Designing a minibinder for a phasin domain-containing protein

This site poses a problem of mixed chemistry. The target's helices offer small alanines, methionines and tryptophans alongside charged arginines, so a binder has to cover an uneven, greasy surface while accommodating polar groups. Here a 76-residue minibinder is edited in rounds, each compared with the baseline, the best design so far. All structures and outcomes are computed, and none is measured in an assay.

Target: MTKEKQVPSVLPELLKMAGTPLALNPLVKPQVEQFWDAQEKLLQEAEAFTRHWFARRHEATKSAMDAAKKATVSANDPTEAMQAMADWQRHSVERIAEDAGEWMDMVARCTGHVVRSEAQVSEEALEEAVRQTKSATKSKSATPV

Starting binder: LFALFFLILSASSDDDEDSDELEEKFIKFMALSEAASRLFMYMKSKAENGEPISEEDIRRFFELQLEIEEAAASLL

The predicted pose of the binder on its target:
């Protein structure tokens, strides 16, 4: 189980709220299911990005504390102190680049999840319409042979 | 690099309200960057004169740098 969800309490409550006949309609039920599947995938993407974003903020803070201590101990050696500050700044730029790159990758993946969900909803709706048309035709046309 | 990131972010946000908010965040990022650069150059000048760099200036530099990184990250 690799999902990052804490508690899937939303699904049981949704099923309770979906006691309405509309949510159980065979033409609507696949749309509701695909909607929630896409939502879960988008939440997983947002959770992963947020986790990595906070990890980088924690690393920035911890390394800044360490670099400040190193620079303070070296205050009477200004070259060493300036090097500690410059080194931290270089890593800061690298973290910002990682933030931007991961953001762009996340957007691309979320777009893909939405597009796939829309394609699956369209396919399921077509298949259900065919089933209902076929069933209605069979019932009305009373086959003599 | 930063200019490219901001152009990409601006292109992904087409709403005028979003553009105004993004502009405010970018101005904040630039102001913090200028303050950090001035502080760094001040400390560099002290270092060139053989003067010790104060602990308060070191602390302020890293405080500004963390604010800069957070400001840049908030543009996402």
């Amino acid at each position: 189980m690799t999902k990052e969800k804490q508690v899937p309490s939303v699904l049981p409550e949704l099923l309770k709220m979906a006691g309405t006949p509309l949510a159980l309609n065979p033409l609507v039920k696949p749309q509701v299911e695909q909607f929630w599947d896409a939502q879960e995938k988008l939440l997983q993407e947002a959770e992963a990005f947020t986790r990595h974003w906070f990890a980088r903020r924690h690393e920035a803070t911890k390394s800044a504390m360490d670099a400040a201590k190193k620079a303070t101990v070296s205050a009477n050696d200004p070259t060493e102190a300036m090097q500690a500050m410059a080194d931290w700044q270089r890593h800061s730029v690298e973290r910002i680049a990682e933030d931007a790159g991961e953001w762009m990758d996340m957007v691309a993946r979320c777009t893909g999840h939405v597009v796939r969900s829309e394609a699956q909803v369209s396919e399921e709706a077509l298949e259900e319409a065919v089933r209902q048309t076929k069933s209605a035709t069979k019932s009305k046309s009373a086959t003599p042979v | 690099l930063f200019a490219l990131f901001f152009l990409i972010l601006s292109a992904s946000s087409d709403d005028d309200e979003d553009s105004d908010e993004l502009e405010e965040k970018f101005i904040k990022f630039m102001a913090l960057s200028e303050a950090a650069s001035r502080l760094f150059m001040y400390m560099k000048s002290k270092a060139e004169n053989g003067e010790p760099i104060s602990e308060e200036d070191i602390r302020r530099f890293f405080e500004l740098q963390l604010e800069i990184e957070e400001a840049a990250a908030s543009l996402l």

Round 1. Are the binder edits Phe5→Val, Phe40→Ile, Ile58→Asn and Glu69→Tyr likely to improve, impair or maintain binding?

Result: They likely impair it severely, and the model cannot place the variant reliably. In the baseline, Phe40 rests on target Met82, Ile58 covers target Ala68 and Ala71, and Glu69 forms salt bridges with target Arg57 and Arg95. Phe5 has no stable contact. Losing the charge or the nonpolar cover could each be costly.

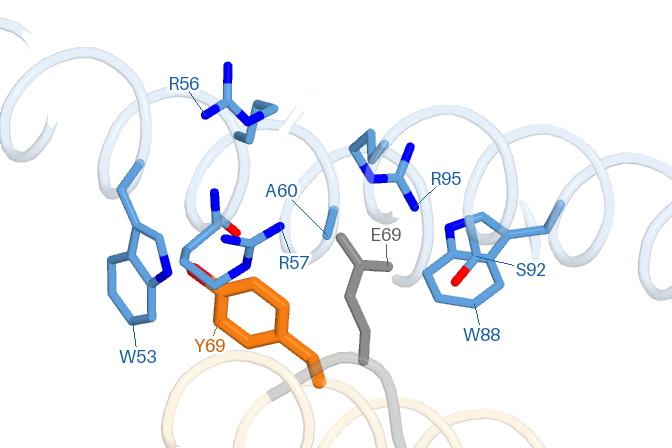
Glu69→Tyr laid onto the earlier pose near target Arg57, Ser92 and Arg95, with the old side chain gray, the new orange and the target blue. Each close-up shows one of several predicted models, with close polar atoms joined by dashes; some don't hold up in repeat predictions, and the text doesn't count them.

Round 2. Are Leu1→Val and Ile8→Phe likely to hurt the interaction?

Result: No, it probably stays about the same. Neither binder position holds a steady contact before or after, which may explain the tolerance.

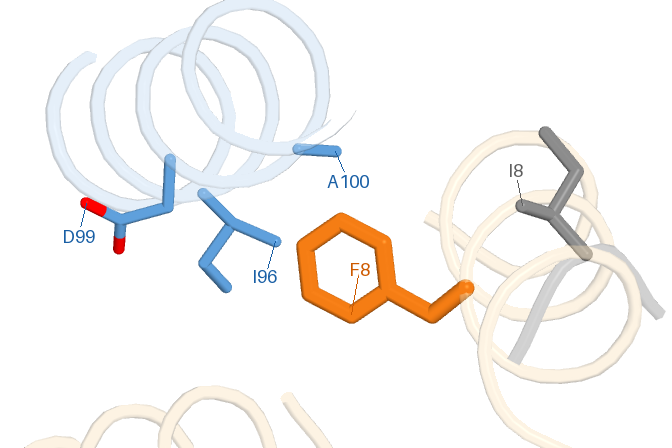
Ile8→Phe, with the old binder laid onto the new pose, near target Ile96, Asp99 and Ala100.

Round 3. In the model, does Glu55→Lys tighten or loosen the complex?

Result: It tightens the modelled complex and enters the baseline. Both side chains lie against target Thr72, so the local contact does not explain the gain, though the charge is reversed. Farther off, binder Ala73 gains a backbone hydrogen bond to target Trp53 and contact with Arg57, while binder Ile58 loses touch with target Ala68.

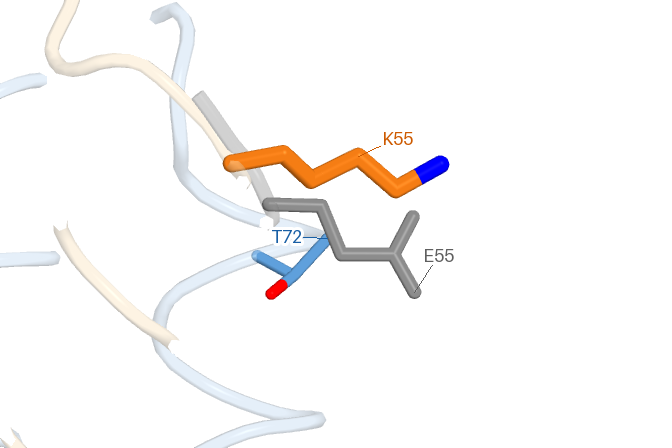
Glu55→Lys beside target Thr72.

Round 4. Is the variant with Gly50→Ser, Lys55→Met, Phe62→Met and Glu69→Pro predicted to be a stronger binder?

Result: No, it is predicted to be far weaker, with no dependable pose. The edits remove the Phe62 ring from target Ala64, Ala67, Ala68, Met85 and Trp88, and the Glu69 charge from the arginines. Proline also tends to break helices, so several causes are plausible.

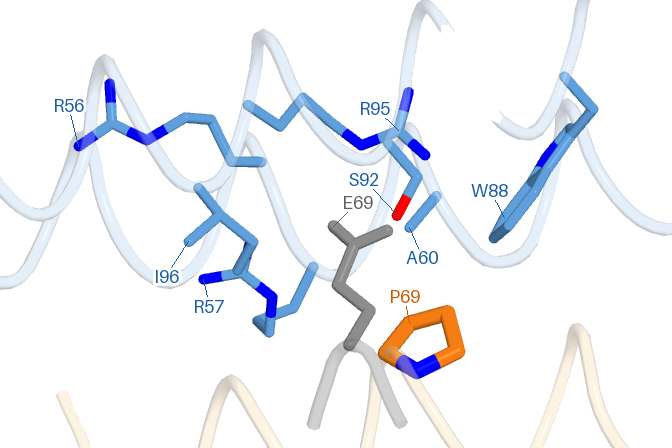
Glu69→Pro laid onto the earlier pose, near target Arg57, Ser92 and Arg95.

Round 5. What do Phe5→Tyr, Leu9→Val, Phe62→Tyr and Gln65→Thr do to predicted affinity?

Result: They reduce it, and the binder shifts. Tyr62 keeps most of the ring's contacts but loses target Ala64, while Thr65 keeps target Trp88 and loses Gln89. Binder positions 5 and 9 stay unengaged. A hydroxyl may suit the nonpolar patch poorly, and threonine may be too short, but neither is tested alone.

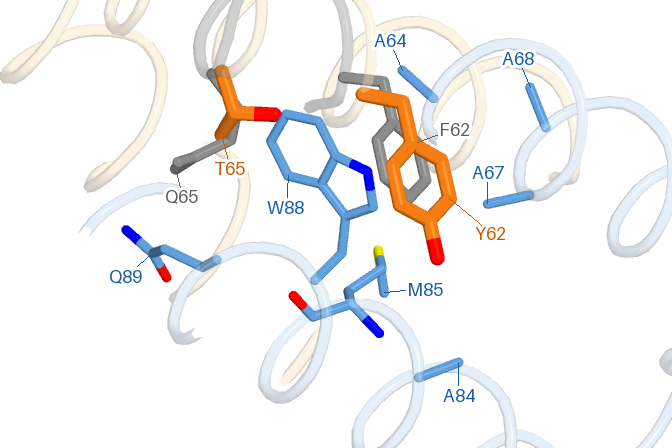
Phe62→Tyr and Gln65→Thr with target Ala64, Met85, Trp88 and Gln89.

Round 6. How should the Glu69→Arg variant rank against the baseline in predicted binding?

Result: Far below it, with no trustworthy placement. Glu69 pairs with target Arg57 and Arg95 and hydrogen-bonds to Ser92. Arginine presumably turns that attraction into repulsion. This lone edit shows that position 69 matters, and suggests that losing its acid contributes to rounds 1 and 4.

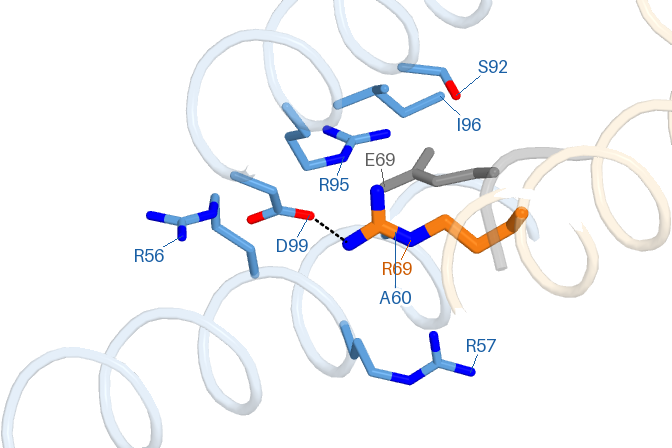
Glu69→Arg among target Arg57, Ser92 and Arg95.

Round 7. Is Glu51→Gln likely to improve, impair or maintain binding?

Result: It likely maintains it. Either side chain only grazes target Pro78 from a binder loop, so the charge here seems to matter little.

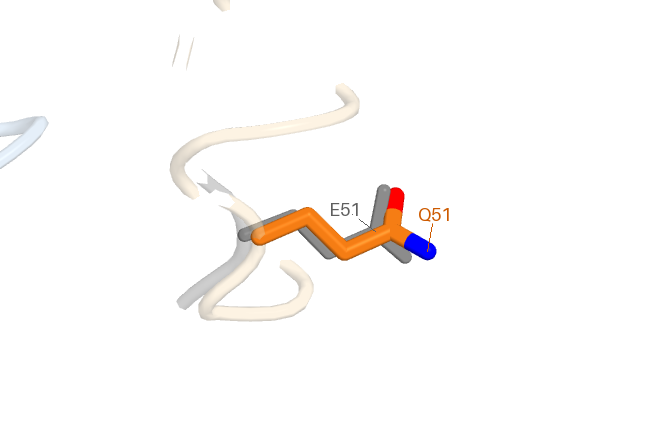
Glu51→Gln, with no target residue close enough to draw.

Round 8. Would Lys55→Gln be expected to hurt the interaction?

Result: Yes, it likely hurts. Glutamine still lies against target Thr72, so the contacts offer no explanation. Lysine now outranks both an acidic and a neutral residue, hinting that its positive charge or longer hydrocarbon stem helps.

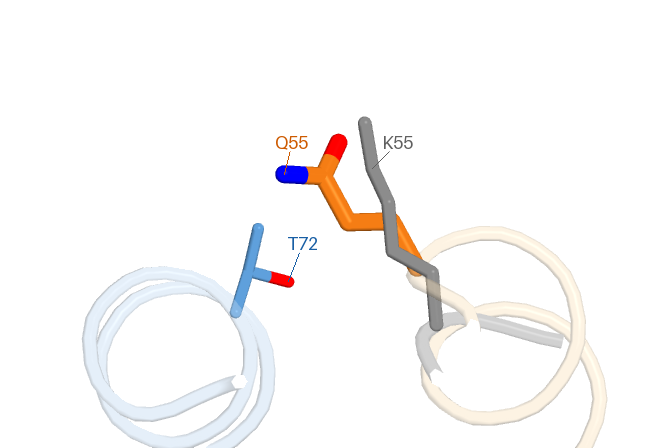
Lys55→Gln beside target Thr72.

Round 9. Does Leu4→Met tighten or loosen the computed complex?

Result: Neither; the modelled complex is about as tight. One nonpolar side chain replaces another in the binder's first helix, and neither makes lasting contact with the target.

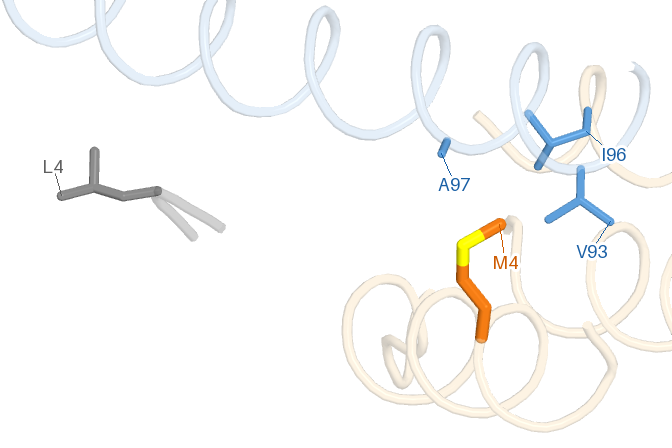
Leu4→Met, with the old binder laid onto the new pose, near target Val93, Ile96 and Ala97.

Round 10. Do Pro52→Leu, Ile58→Leu, Phe62→Met and Ala73→Val make a stronger predicted binder?

Result: No, a much weaker one, whose position the model cannot settle. In the baseline, Pro52 brushes target Ala75, Ile58 meets Ala71, and Ala73 sits against Trp53 and Arg57, where valine might crowd. Methionine at 62 again lacks the broad face of a ring, though the blame cannot be divided.

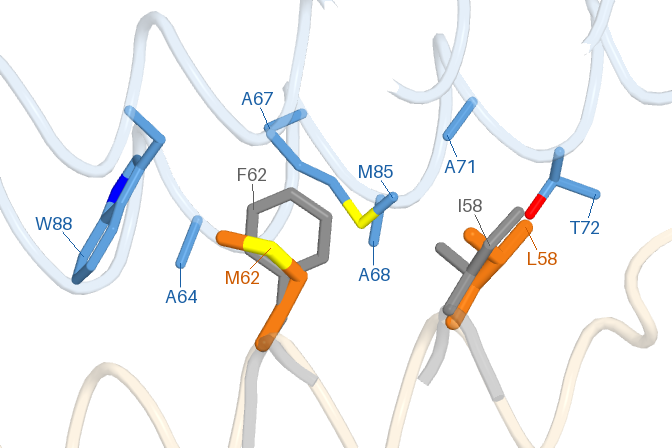
Phe62→Met and Ile58→Leu near target Ala68, Ala71, Met85 and Trp88.

Round 11. What happens to predicted affinity with Leu1→Ala, Met43→Phe, Gly50→Phe and Ile58→Met?

Result: It falls sharply, and no reliable pose emerges. Flexible binder Met43 lies against target Met82 and Met85, where a rigid ring may not fit. Gly50 has no steady contact but may help its loop turn, and Ile58 meets target Ala71. Any of these changes could contribute.

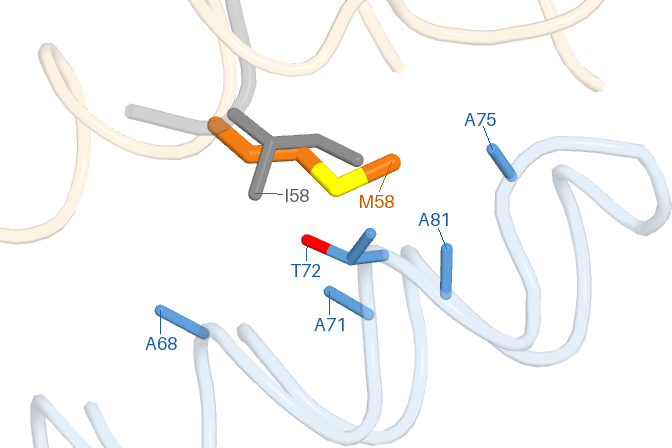
Ile58→Met near target Ala68, Ala71 and Thr72.

Round 12. Where does Phe62→Trp rank against the baseline in the prediction?

Result: Far below, without a credible docked structure. Phenylalanine fits between the target's Ala64, Ala67 and Ala68 on one side and Met85 and Trp88 on the other. The larger indole probably overfills that space. With no other edit present, this shows that being aromatic is not enough.

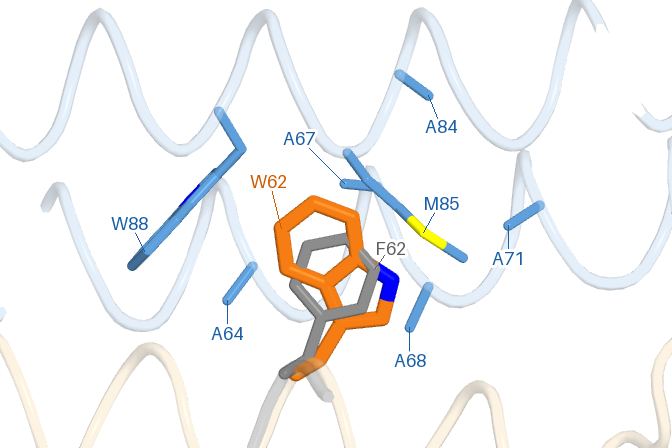
Phe62→Trp among target Ala64, Ala67, Ala68, Met85 and Trp88.

Round 13. Should Glu69→Asp with Ala72→Ser improve, impair or maintain modelled binding?

Result: The pair likely impairs it greatly. Asp69 keeps the salt bridge to target Arg57 but loses Arg95, Ser92 and Ile96, suggesting that an acid one carbon shorter cannot span the site. Ser72 still touches target Ile96, but brings a hydroxyl to a nonpolar contact and may share the blame.

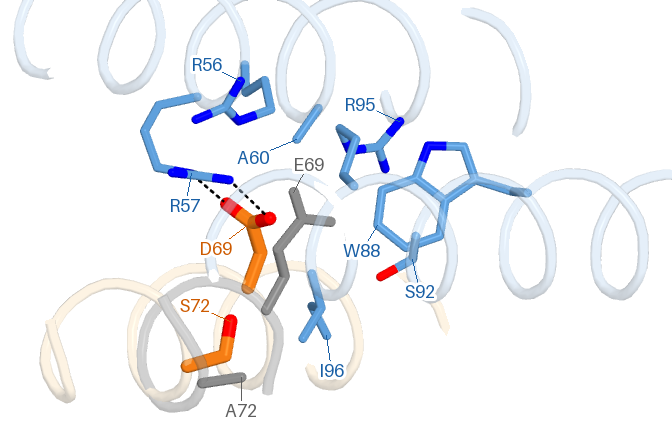
Glu69→Asp and Ala72→Ser with target Arg57, Ser92, Arg95 and Ile96.

Round 14. Are Phe61→Ser, Phe62→Leu, Leu66→Ala and Glu69→Trp likely to harm the interaction?

Result: Yes, likely by a wide margin, and the pose becomes uncertain. In the baseline, Phe61 covers target Met85 and Gln89, and Leu66 covers Ala60, Ala64 and Trp88. Shrinking both along with Phe62 probably hollows out the nonpolar interface, while Trp69 cannot form salt bridges.

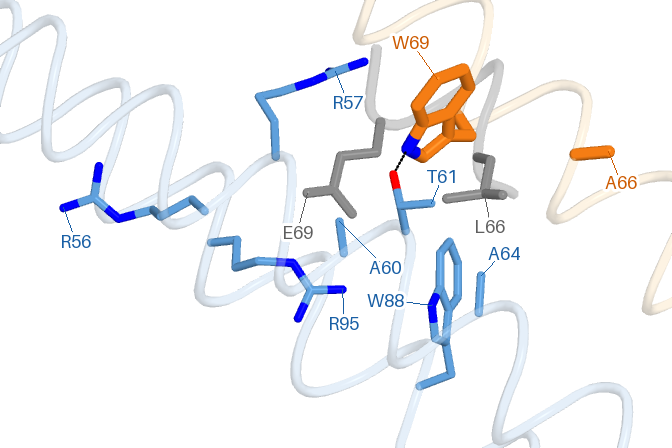
Glu69→Trp and Leu66→Ala near target Arg57, Ala60, Ala64, Trp88 and Arg95.

Round 15. In the model, do Leu7→Ser and Gln65→Asn tighten or loosen the complex?

Result: They tighten the modelled complex, and both join the baseline. Asn65 stays on target Trp88 and hydrogen-bonds to Gln89, which glutamine only rested against. Its shorter arm may position the amide better, though position 7, which has no steady contact, could contribute indirectly. Elsewhere, binder Phe40 gains target Ala86 and Ile58 gains Met85, while Ala73 loses its round 3 gains and Leu76 leaves target Ala100.

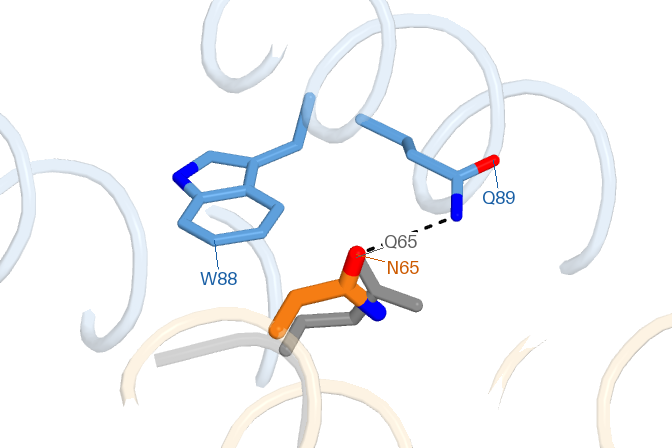
Gln65→Asn beside target Trp88 and Gln89.

Round 16. Is the variant with Leu4→Phe, Phe40→Trp, Lys44→Gly and Ile53→Leu expected to bind more strongly?

Result: Yes, it is predicted to be stronger, and all four edits are kept. Trp40 adds target Met85 to Met82 and Ala86, plausibly through its wider ring. Leu53 stays on target Pro78, gives up Met82 and gains a backbone-to-backbone hydrogen bond with Ala75. Position 44 still only skims target Met82, and position 4 stays unengaged. No edit can be credited alone.

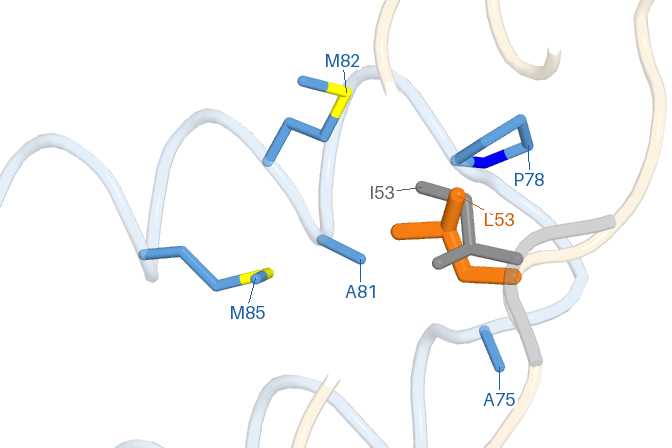
Ile53→Leu near target Ala75, Pro78 and Met82.

This design is the best overall, with a confidently modelled interface and predicted binding far better than the start. It carries Leu4→Phe, Leu7→Ser, Phe40→Trp, Lys44→Gly, Ile53→Leu, Glu55→Lys and Gln65→Asn.

Final binder: LFAFFFSILSASSDDDEDSDELEEKFIKFMALSEAASRLWMYMGSKAENGEPLSKEDIRRFFELNLEIEEAAASLL

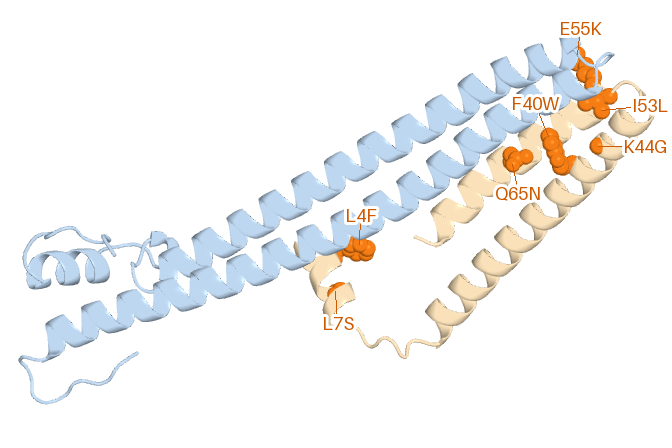
The final complex, with the target pale blue, the binder pale orange and side chains that differ from the start as orange spheres.

The predictions favor a binder whose third helix carries most of the interface. They prefer glutamate at 69, long enough to reach target Arg57, Arg95 and Ser92, and phenylalanine at 62, between the target's alanines, Met85 and Trp88. Binder Ile58, Phe61 and Leu66 supply nonpolar cover around that ring, and Ala72, Ala73 and Leu76 extend it toward target Ile96, Trp53 and Trp103. Lysine is preferred at 55, beside target Thr72.

With less certainty, since they arrive alongside other edits, the predictions favor a short amide at 65 for target Gln89, a broad ring at 40 beside Met43 for the target's methionines, and leucine at 53 by target Pro78. Binder Leu1, Phe2 and Phe5 also meet target Leu43, Gln39 and Leu42 in the final model, although edits show no clear role for that end of the chain.

The clearest things to avoid are a positive charge at 69 and tryptophan at 62. Shortening or removing the acid at 69, and stripping bulk from the nonpolar center, also fare poorly in the combinations modelled.